A valine in a loop rich in proline is the most distinctive residue of this site on a DUF2541 family protein from Rhizobium. The loop offers nonpolar side chains and exposed backbone, and the helices beside it mix hydrophobic and charged residues. The binder is a helical minibinder of 78 residues. All structures and outcomes here are computed, and none rests on a binding measurement.

Target sequence: MKLLLTTTLLFIFTALASAHACAVPRPAFSGLFEADVIIRGTFINYEVLKMHSKARVTFEVSEILKGSAGHGELSAVWEHSNVPDRWNGPKDAIVALRRSGTAEADYSIVQPRCGLAEISGAKDKRTIVRVIGRMSK

Starting binder: SEEEEQEAELIKLNKKFNKLVADIGDKDPKDTLKKAIKVKEALIKFVEKHGSSELYEQVEQNIKDGIEIVSALVDDDD

Computed backbone of the complex, before any changes:
């Protein structure tokens, strides 16, 4: 009984502290090193799984910039406090991904707790490759 | 209040800085770095005037991370 109450209170406190810490979001590209895989792909489909908080996004992979993945179709879950109801990213996108352990998709889109989803246009490819190469050292 | 105005200024500096980093692919990285350093200088003047806070420390870390990102592109001379 006491251990469960203490654990519950700790989780509630951590969530509240995280919300207050998000008044000043992290800059773009700061989440790139959290990615298991970074792909370039064409947006194909967007399925809302939970309004404003979760969607499944499908890409046709054209290029792998970091890690290993198959070419062809790739699905990722986008889950955060403010996920759009429609795809608002580029048609030709660079997306940072973590491997997911859920049945909803094999991947999830990287979005730091207090940051932007790591979804960029293909025009940012050179920047992303340089940042990955430099910050990995 | 004074505290609310100070926090609003920190949020404004962070937003200005994040726009610089977000636009880096469309700009000369040397010019972006100059503007980013000016935001860092404004933050230094802020802390000299008002002292440190938890929100200040988060903005300071965000600016350090962003300058490292921008500097990687400036230093990559082919």
């Amino acid at each position: 009984m006491k251990l469960l109450l203490t654990t519950t209170l700790l989780f509630i406190f951590t969530a509240l502290a995280s919300a207050h810490a998000c008044a000043v979001p992290r800059p773009a590209f700061s989440g790139l090193f959290e990615a298991d895989v970074i792909i370039r792909g064409t947006f194909i489909n967007y399925e809302v799984l939970k309004m404003h908080s979760k969607a499944r996004v499908t890409f046709e992979v054209s290029e792998i910039l970091k890690g290993s993945a198959g070419h062809g179709e790739l699905s990722a879950v986008w889950e955060h406090s403010n996920v759009p109801d429609r795809w608002n990213g580029p048609k030709d996108a660079i997306v940072a991904l973590r491997r997911s352990g859920t049945a909803e998709a094999d991947y999830s889109i990287v979005q730091p707790r207090c940051g932007l989803a790591e979804i960029s246009g293909a025009k940012d490819k050179r920047t992303i490759v340089r940042v990955i190469g430099r910050m990995s050292k | 209040s004074e505290e609310e105005e100070q926090e609003a200024e920190l949020i404004k500096l962070n937003k200005k800085f994040n726009k610089l980093v977000a636009d880096i692919g469309d700009k000369d990285p040397k010019d972006t770095l100059k503007k980013a350093i000016k935001v860092k200088e404004a933050l230094i003047k802020f802390v000299e005037k008002h002292g440190s806070s938890e929100l200040y420390e988060q903005v300071e870390q965000n600016i350090k991370d962003g300058i490292e990102i921008v500097s990687a592109l400036v230093d990559d001379d082919d």

The valine is target V24, in the loop from A23 to F29. Binder helices 1 and 3 both meet this loop, with binder N14, N18 and N62 hydrogen bonding to its backbone. Farther along, binder I69 lies against target F29 and S30, while binder D75 and D76 form salt bridges with target R134 and R130. Each design adds replacements to the running best, initially the starting binder, and is compared with it.

## Design 1

D65->F/I69->M/L73->Q is predicted to weaken binding greatly. Binder D65 has no lasting contact beforehand, but I69 covers target F29 and S30, and L73 meets target T127 and R130. A flexible methionine and a polar glutamine may serve those surfaces poorly. The variant cannot be placed reliably, so the cause stays open.

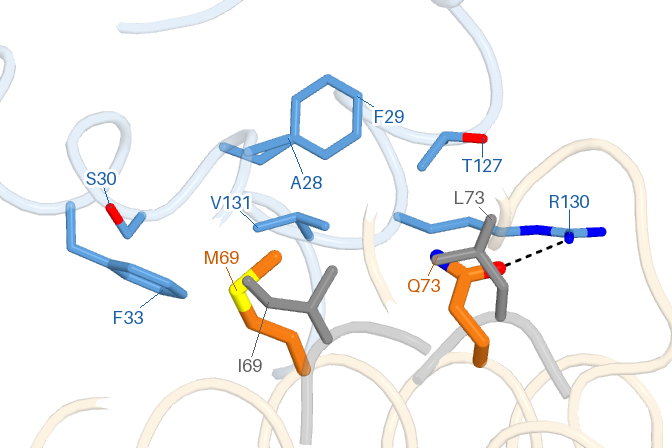
I69->M/L73->Q near target F29, S30, T127 and R130, with old side chains gray, new ones orange and target residues blue. In every panel, a dashed line is a polar contact in that particular model; only those that persist from model to model count as bonds in the text.

## Design 2

With N18->Y/N62->T/D75->Q, predicted binding weakens. Binder Y18 spreads over target P25 to A28 and L116, and T62 still touches target R26 and P27, but neither keeps the backbone hydrogen bonds of the asparagines. Binder Q75 trades the salt bridge to target R134 for a hydrogen bond. Added aromatic surface apparently cannot offset these combined losses.

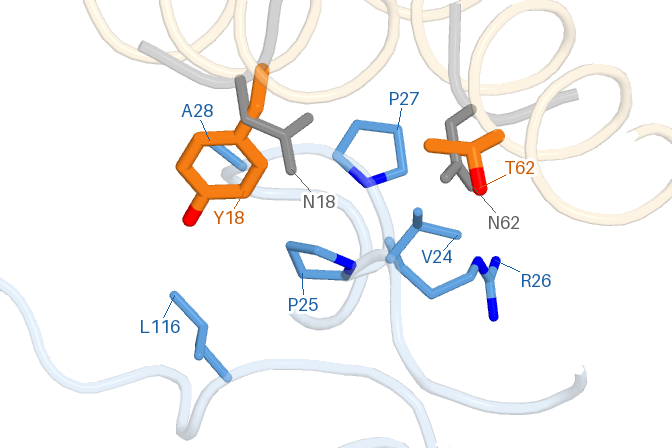
N18->Y/N62->T beside target V24 to A28 and L116.

## Design 3

I69->T is predicted to weaken binding. The isoleucine rests against target F29 and S30, whereas the smaller, more polar threonine only grazes target F33 and V131. Its hydroxyl is probably a poor match for this greasy patch.

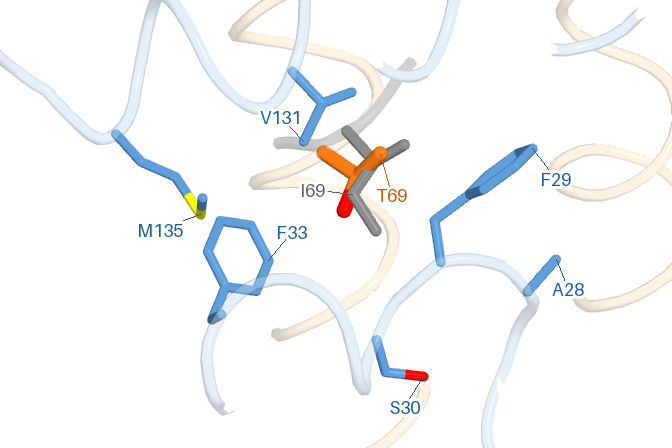
I69->T among target F29, S30, F33 and V131.

## Design 4

D65->F leaves predicted binding about the same. The aspartate has no regular partner, and the phenylalanine merely brushes target R26. This suggests that the damage in design 1 involves the replacements at 69 or 73. The starting binder remains the running best.

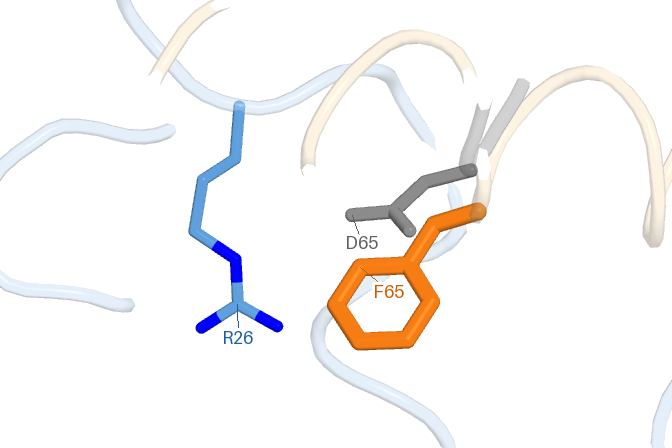
D65->F next to target R26.

## Design 5

L10->W/V21->S/L73->M is predicted to weaken binding sharply. The original L10 skims target V24, binder V21 sits against target P27, and binder L73 reaches target T127 and R130. No dependable complex emerges for the variant. Crowding by tryptophan and loss of the valine's nonpolar contact are both plausible, but the replacements cannot be separated.

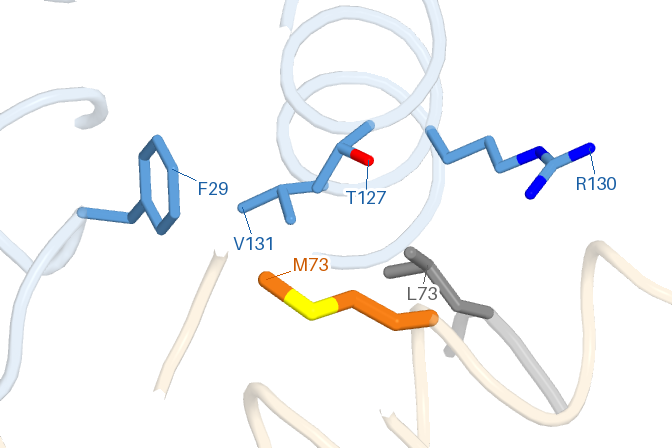
L73->M near target F29, T127, R130 and V131.

## Design 6

G25->H makes little difference to predicted binding. Glycine hardly reaches target T127, while histidine lies against target D124 and T127 and hydrogen bonds to them. The new contacts look favorable and do not explain the flat result. The replacement is not kept.

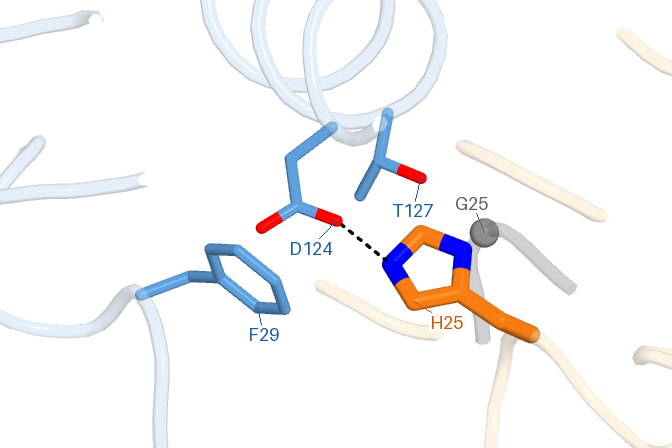
G25->H with target F29, D124 and T127.

## Design 7

D76->A is predicted to weaken binding. Alanine still touches target R130 but has no carboxylate to form the salt bridge, and binder Q58 also loses its contact with target V24. Leaving the arginine without an acidic partner is a likely cost.

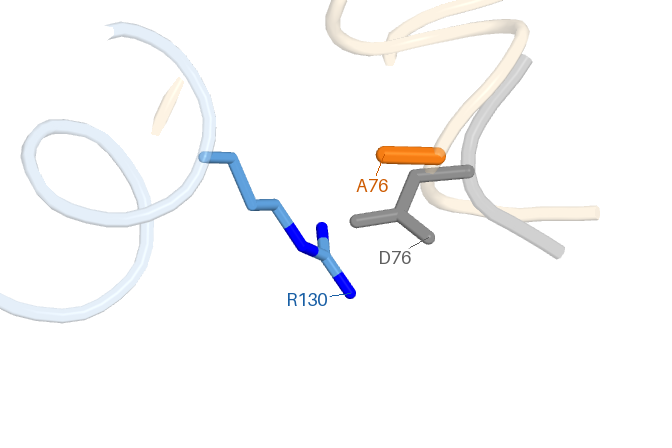
D76->A beside target R130.

## Design 8

F17->L/G25->S/K34->A is predicted to strengthen binding greatly. Binder L17 settles against target P27, which the phenylalanine only grazed. Binder S25 hydrogen bonds to target D124 and T127, and binder V21 gains contact with target F29. Position 34, in binder helix 2, stays out of the interface.

A closer fit around the proline and a compact polar link to the target helix could both help. No replacement can take the credit alone, especially as histidine reached the same partners without benefit. All three carry forward in the new running best.

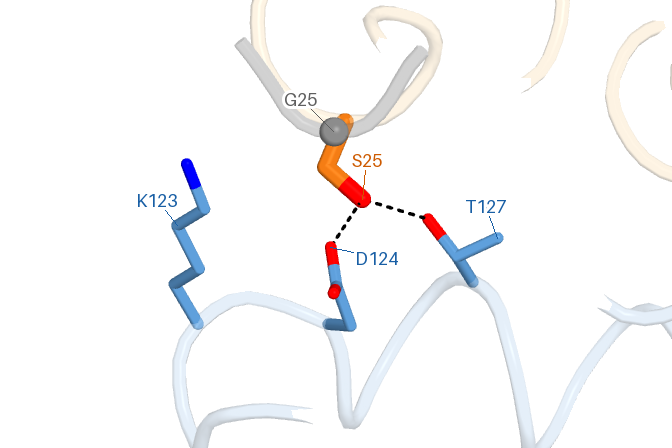
G25->S facing target K123, D124 and T127.

## Design 9

Predicted binding is essentially unchanged by N14->Q. The longer amide keeps contact with target V24 but loses the hydrogen bond to the target P25 backbone. Binder L55 and V59 leave the valine as binder I11 joins it, and binder A72 gains a backbone hydrogen bond with target R130. Gains and losses may cancel, and N14 stays.

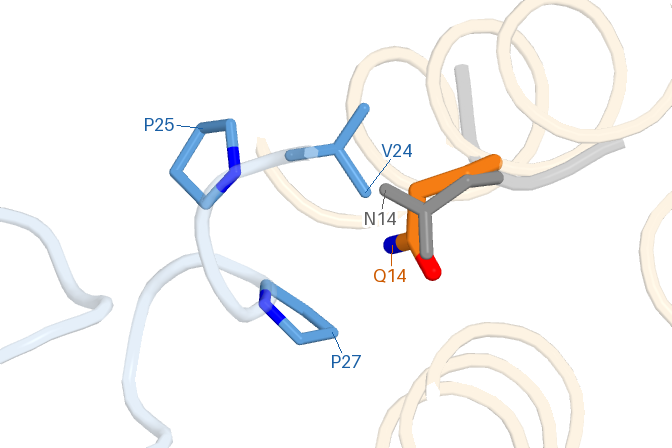
N14->Q near target V24, P25 and P27.

## Design 10

N62->Q is predicted to weaken binding. The asparagine hydrogen bonds to the target P25 backbone and touches target R26 and P27, while glutamine retains only R26. Binder N14 also loses its backbone bond, and L17 comes away from target P27. One extra methylene seems enough to misplace the amide and unsettle its neighbors.

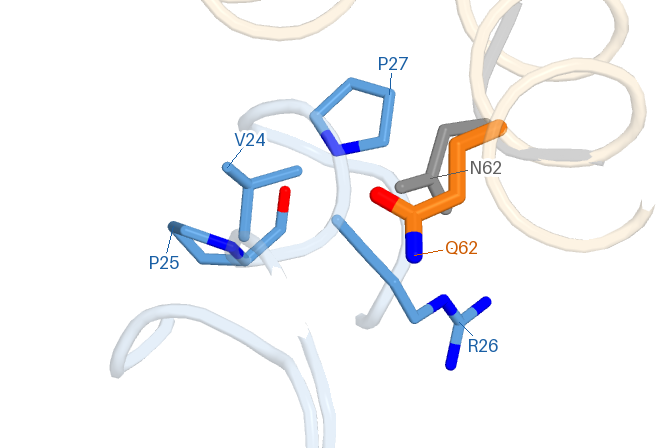
N62->Q along target V24 to P27.

## Design 11

A large drop in predicted binding follows L55->V/Q58->M/N62->I. The shortened binder residue 55 no longer reaches target V24, though M58 meets target H20 and V24 more fully than glutamine did. Binder I62 also touches the valine but cannot hydrogen bond through its side chain. The loss fits a need for asparagine at 62, without isolating it.

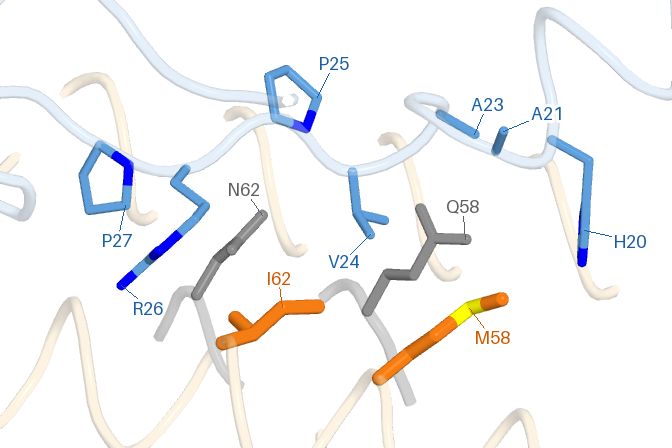
Q58->M/N62->I around target H20, A21 and A23 to P27.

## Design 12

A22->V/S25->W/D76->Y is predicted to weaken binding severely. Binder position 22 loses its faint touch on target A28, W25 bonds to target T127 but not D124, and Y76 meets target R130 without a salt bridge. Binder V21 leaves target P27 and F29, and binder D26 loses its salt bridge to target K123. The bulky tryptophan may displace helix 1, though the other replacements could contribute.

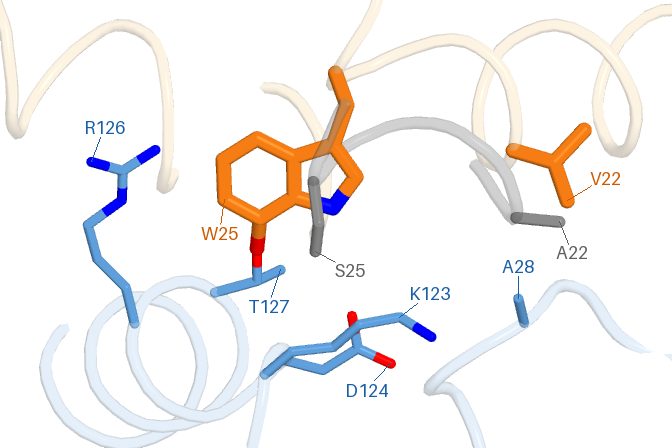
S25->W/A22->V near target A28, K123, D124 and T127.

## Design 13

For V21->D/I24->W/I69->Q, predicted binding is far weaker. In the running best, binder V21 covers target P27 to F29, binder I24 skims target F29 and T127, and binder I69 meets target F29 and S30. The variant's placement is too uncertain to read contacts from. Putting charge, bulk and an amide around one phenylalanine probably spoils a hydrophobic cluster.

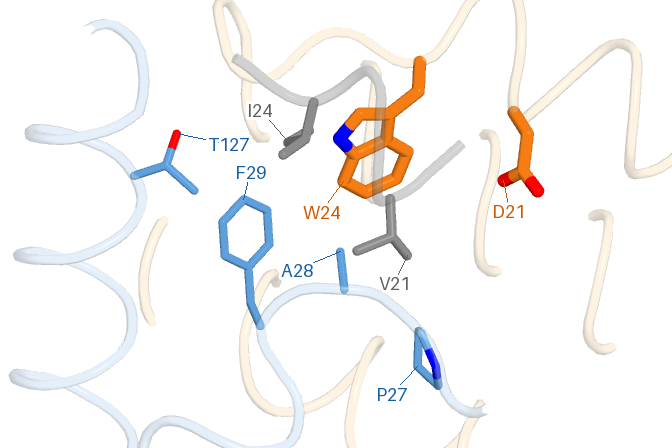
V21->D/I24->W laid onto the earlier design's pose, with target P27, A28, F29 and T127.

## Design 14

L55->W/I69->A/D76->N has no clear effect on predicted binding. Binder W55 moves from target V24 to H20 and A23, A69 only skims target F29, T127 and V131, and N76 lets go of target R130. Meanwhile binder I24 closes onto target F29 and T127, perhaps compensating. Isoleucine at 69 is thus dispensable in this combination, which is not kept.

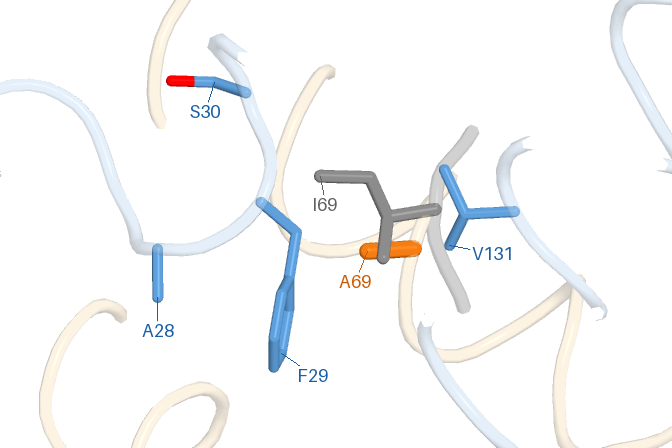
I69->A near target A28, F29, S30 and V131.

## Design 15

K27->A/D76->A/D78->N holds predicted binding roughly level. Binder loop positions 27 and 78 have no lasting target partner before or after. Alanine at 76 again gives up the salt bridge to target R130, but binder D77 now takes it over, and binder D65 pairs with target R26. This rescue may explain the contrast with design 7. The running best is unchanged.

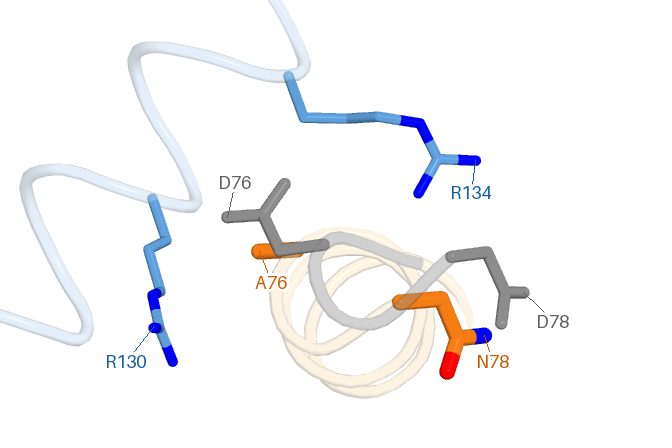
D76->A/D78->N near target R130 and R134.

## Design 16

V59->N is predicted to weaken binding. Binder V59 sits against target V24, which the asparagine scarcely reaches. Binder L10 and I11 move in, but N18 loses its bond to the target P25 backbone and binder V21 leaves target P27. A polar amide seems ill suited to the nonpolar lining around the target valine.

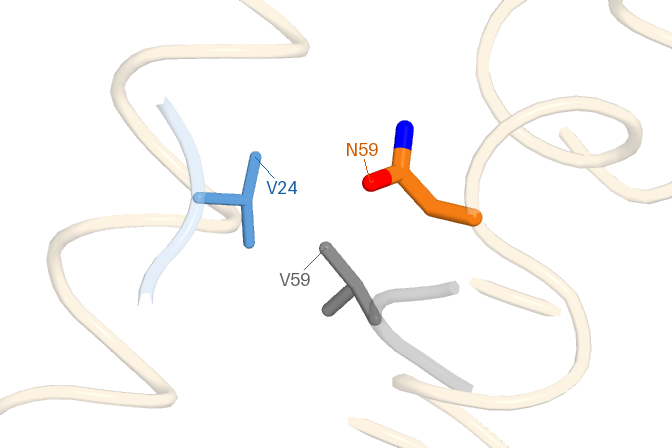
V59->N beside target V24, with the old binder laid onto the new pose.

## Design 17

Predicted binding falls with N14->E. Glutamate still touches target V24 but drops the hydrogen bond to the target P25 backbone, and binder L17 and N18 lose target P27. Since the similarly sized glutamine is tolerated without that bond, the likelier problem is a negative charge beside nonpolar groups and backbone carbonyls.

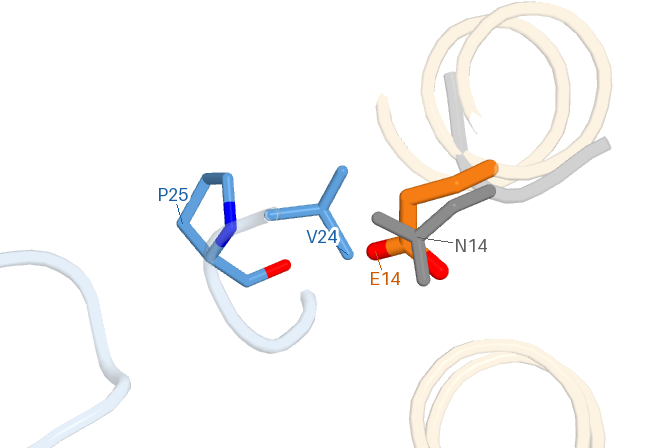
N14->E next to target V24 and P25.

## Design 18

N14->R is predicted to weaken binding greatly. Arginine hydrogen bonds to the backbone of target A21 and V24 in place of P25. However, binder L55 and V59 lose the valine, and N62 loses its bond to target P25. The long, charged side chain appears to gain its bonds at the expense of helix 3's hold on the loop.

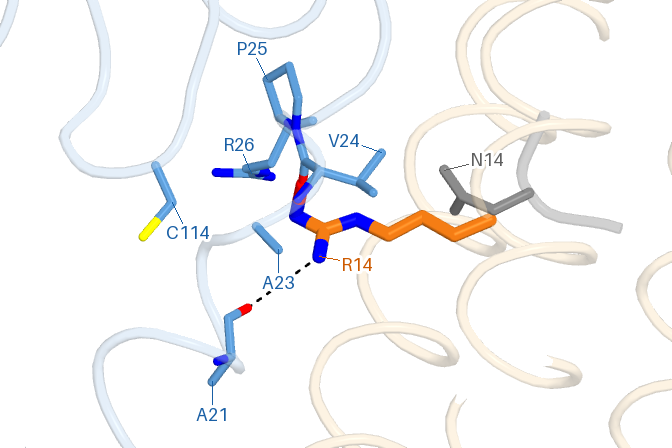
N14->R among target A21, A23, V24, P25 and R26.

## Design 19

E68->F is predicted to strengthen binding. The glutamate has no regular partner, whereas phenylalanine lies against target F33, R134 and M135. An aromatic ring, a methionine and the aliphatic stem of an arginine plausibly make a good seat for it. Binder N62 also gains a hydrogen bond to the target V24 backbone, and binder I24 replaces V21 against target F29. This becomes the running best.

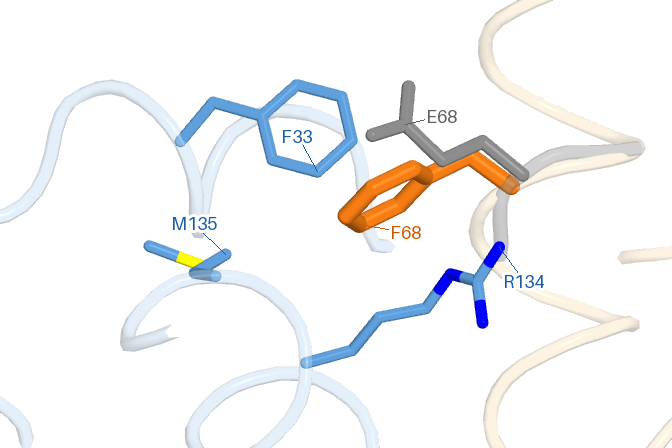
E68->F against target F33, R134 and M135.

## What the target wants

Design 19 is the best overall, carrying F17->L/G25->S/K34->A/E68->F. It is predicted to bind far more strongly than the starting binder, and its modelled interface is confident.

Final binder: SEEEEQEAELIKLNKKLNKLVADISDKDPKDTLAKAIKVKEALIKFVEKHGSSELYEQVEQNIKDGIFIVSALVDDDD

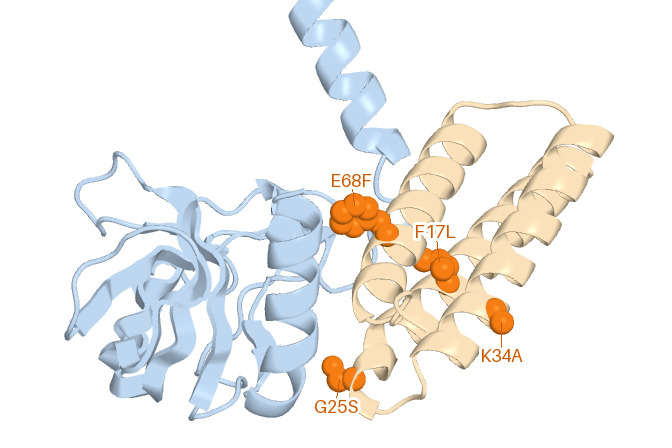
The final complex, with the target pale blue, the binder pale orange and side chains that differ from the start as orange spheres.

The predictions favor a binder that recognizes the target loop through both its backbone and its nonpolar side chains. Binder N14, N18 and N62 supply short, neutral amides for the backbone. Position 62 loses ground even with glutamine, while 14 accepts glutamine but neither charge tried. Around them, binder L55 and V59 give target V24 a hydrophobic lining, and binder L17 and V21 cover target P27.

On the target helices, the favored arrangement has an aromatic residue at binder 68 against target F33 and M135, nonpolar I69 near target F29, and L73 against target T127. A small polar S25 faces target D124 and T127, though its separate contribution is unknown. An acid near target R130 appears useful in earlier designs, but that salt bridge is not among the final contacts, where binder D26 and D65 pair with target K123 and R26.

The predictions argue against charge at binder 14, polar replacements at 59 or 69, and new contacts that pull neighboring residues off the target loop.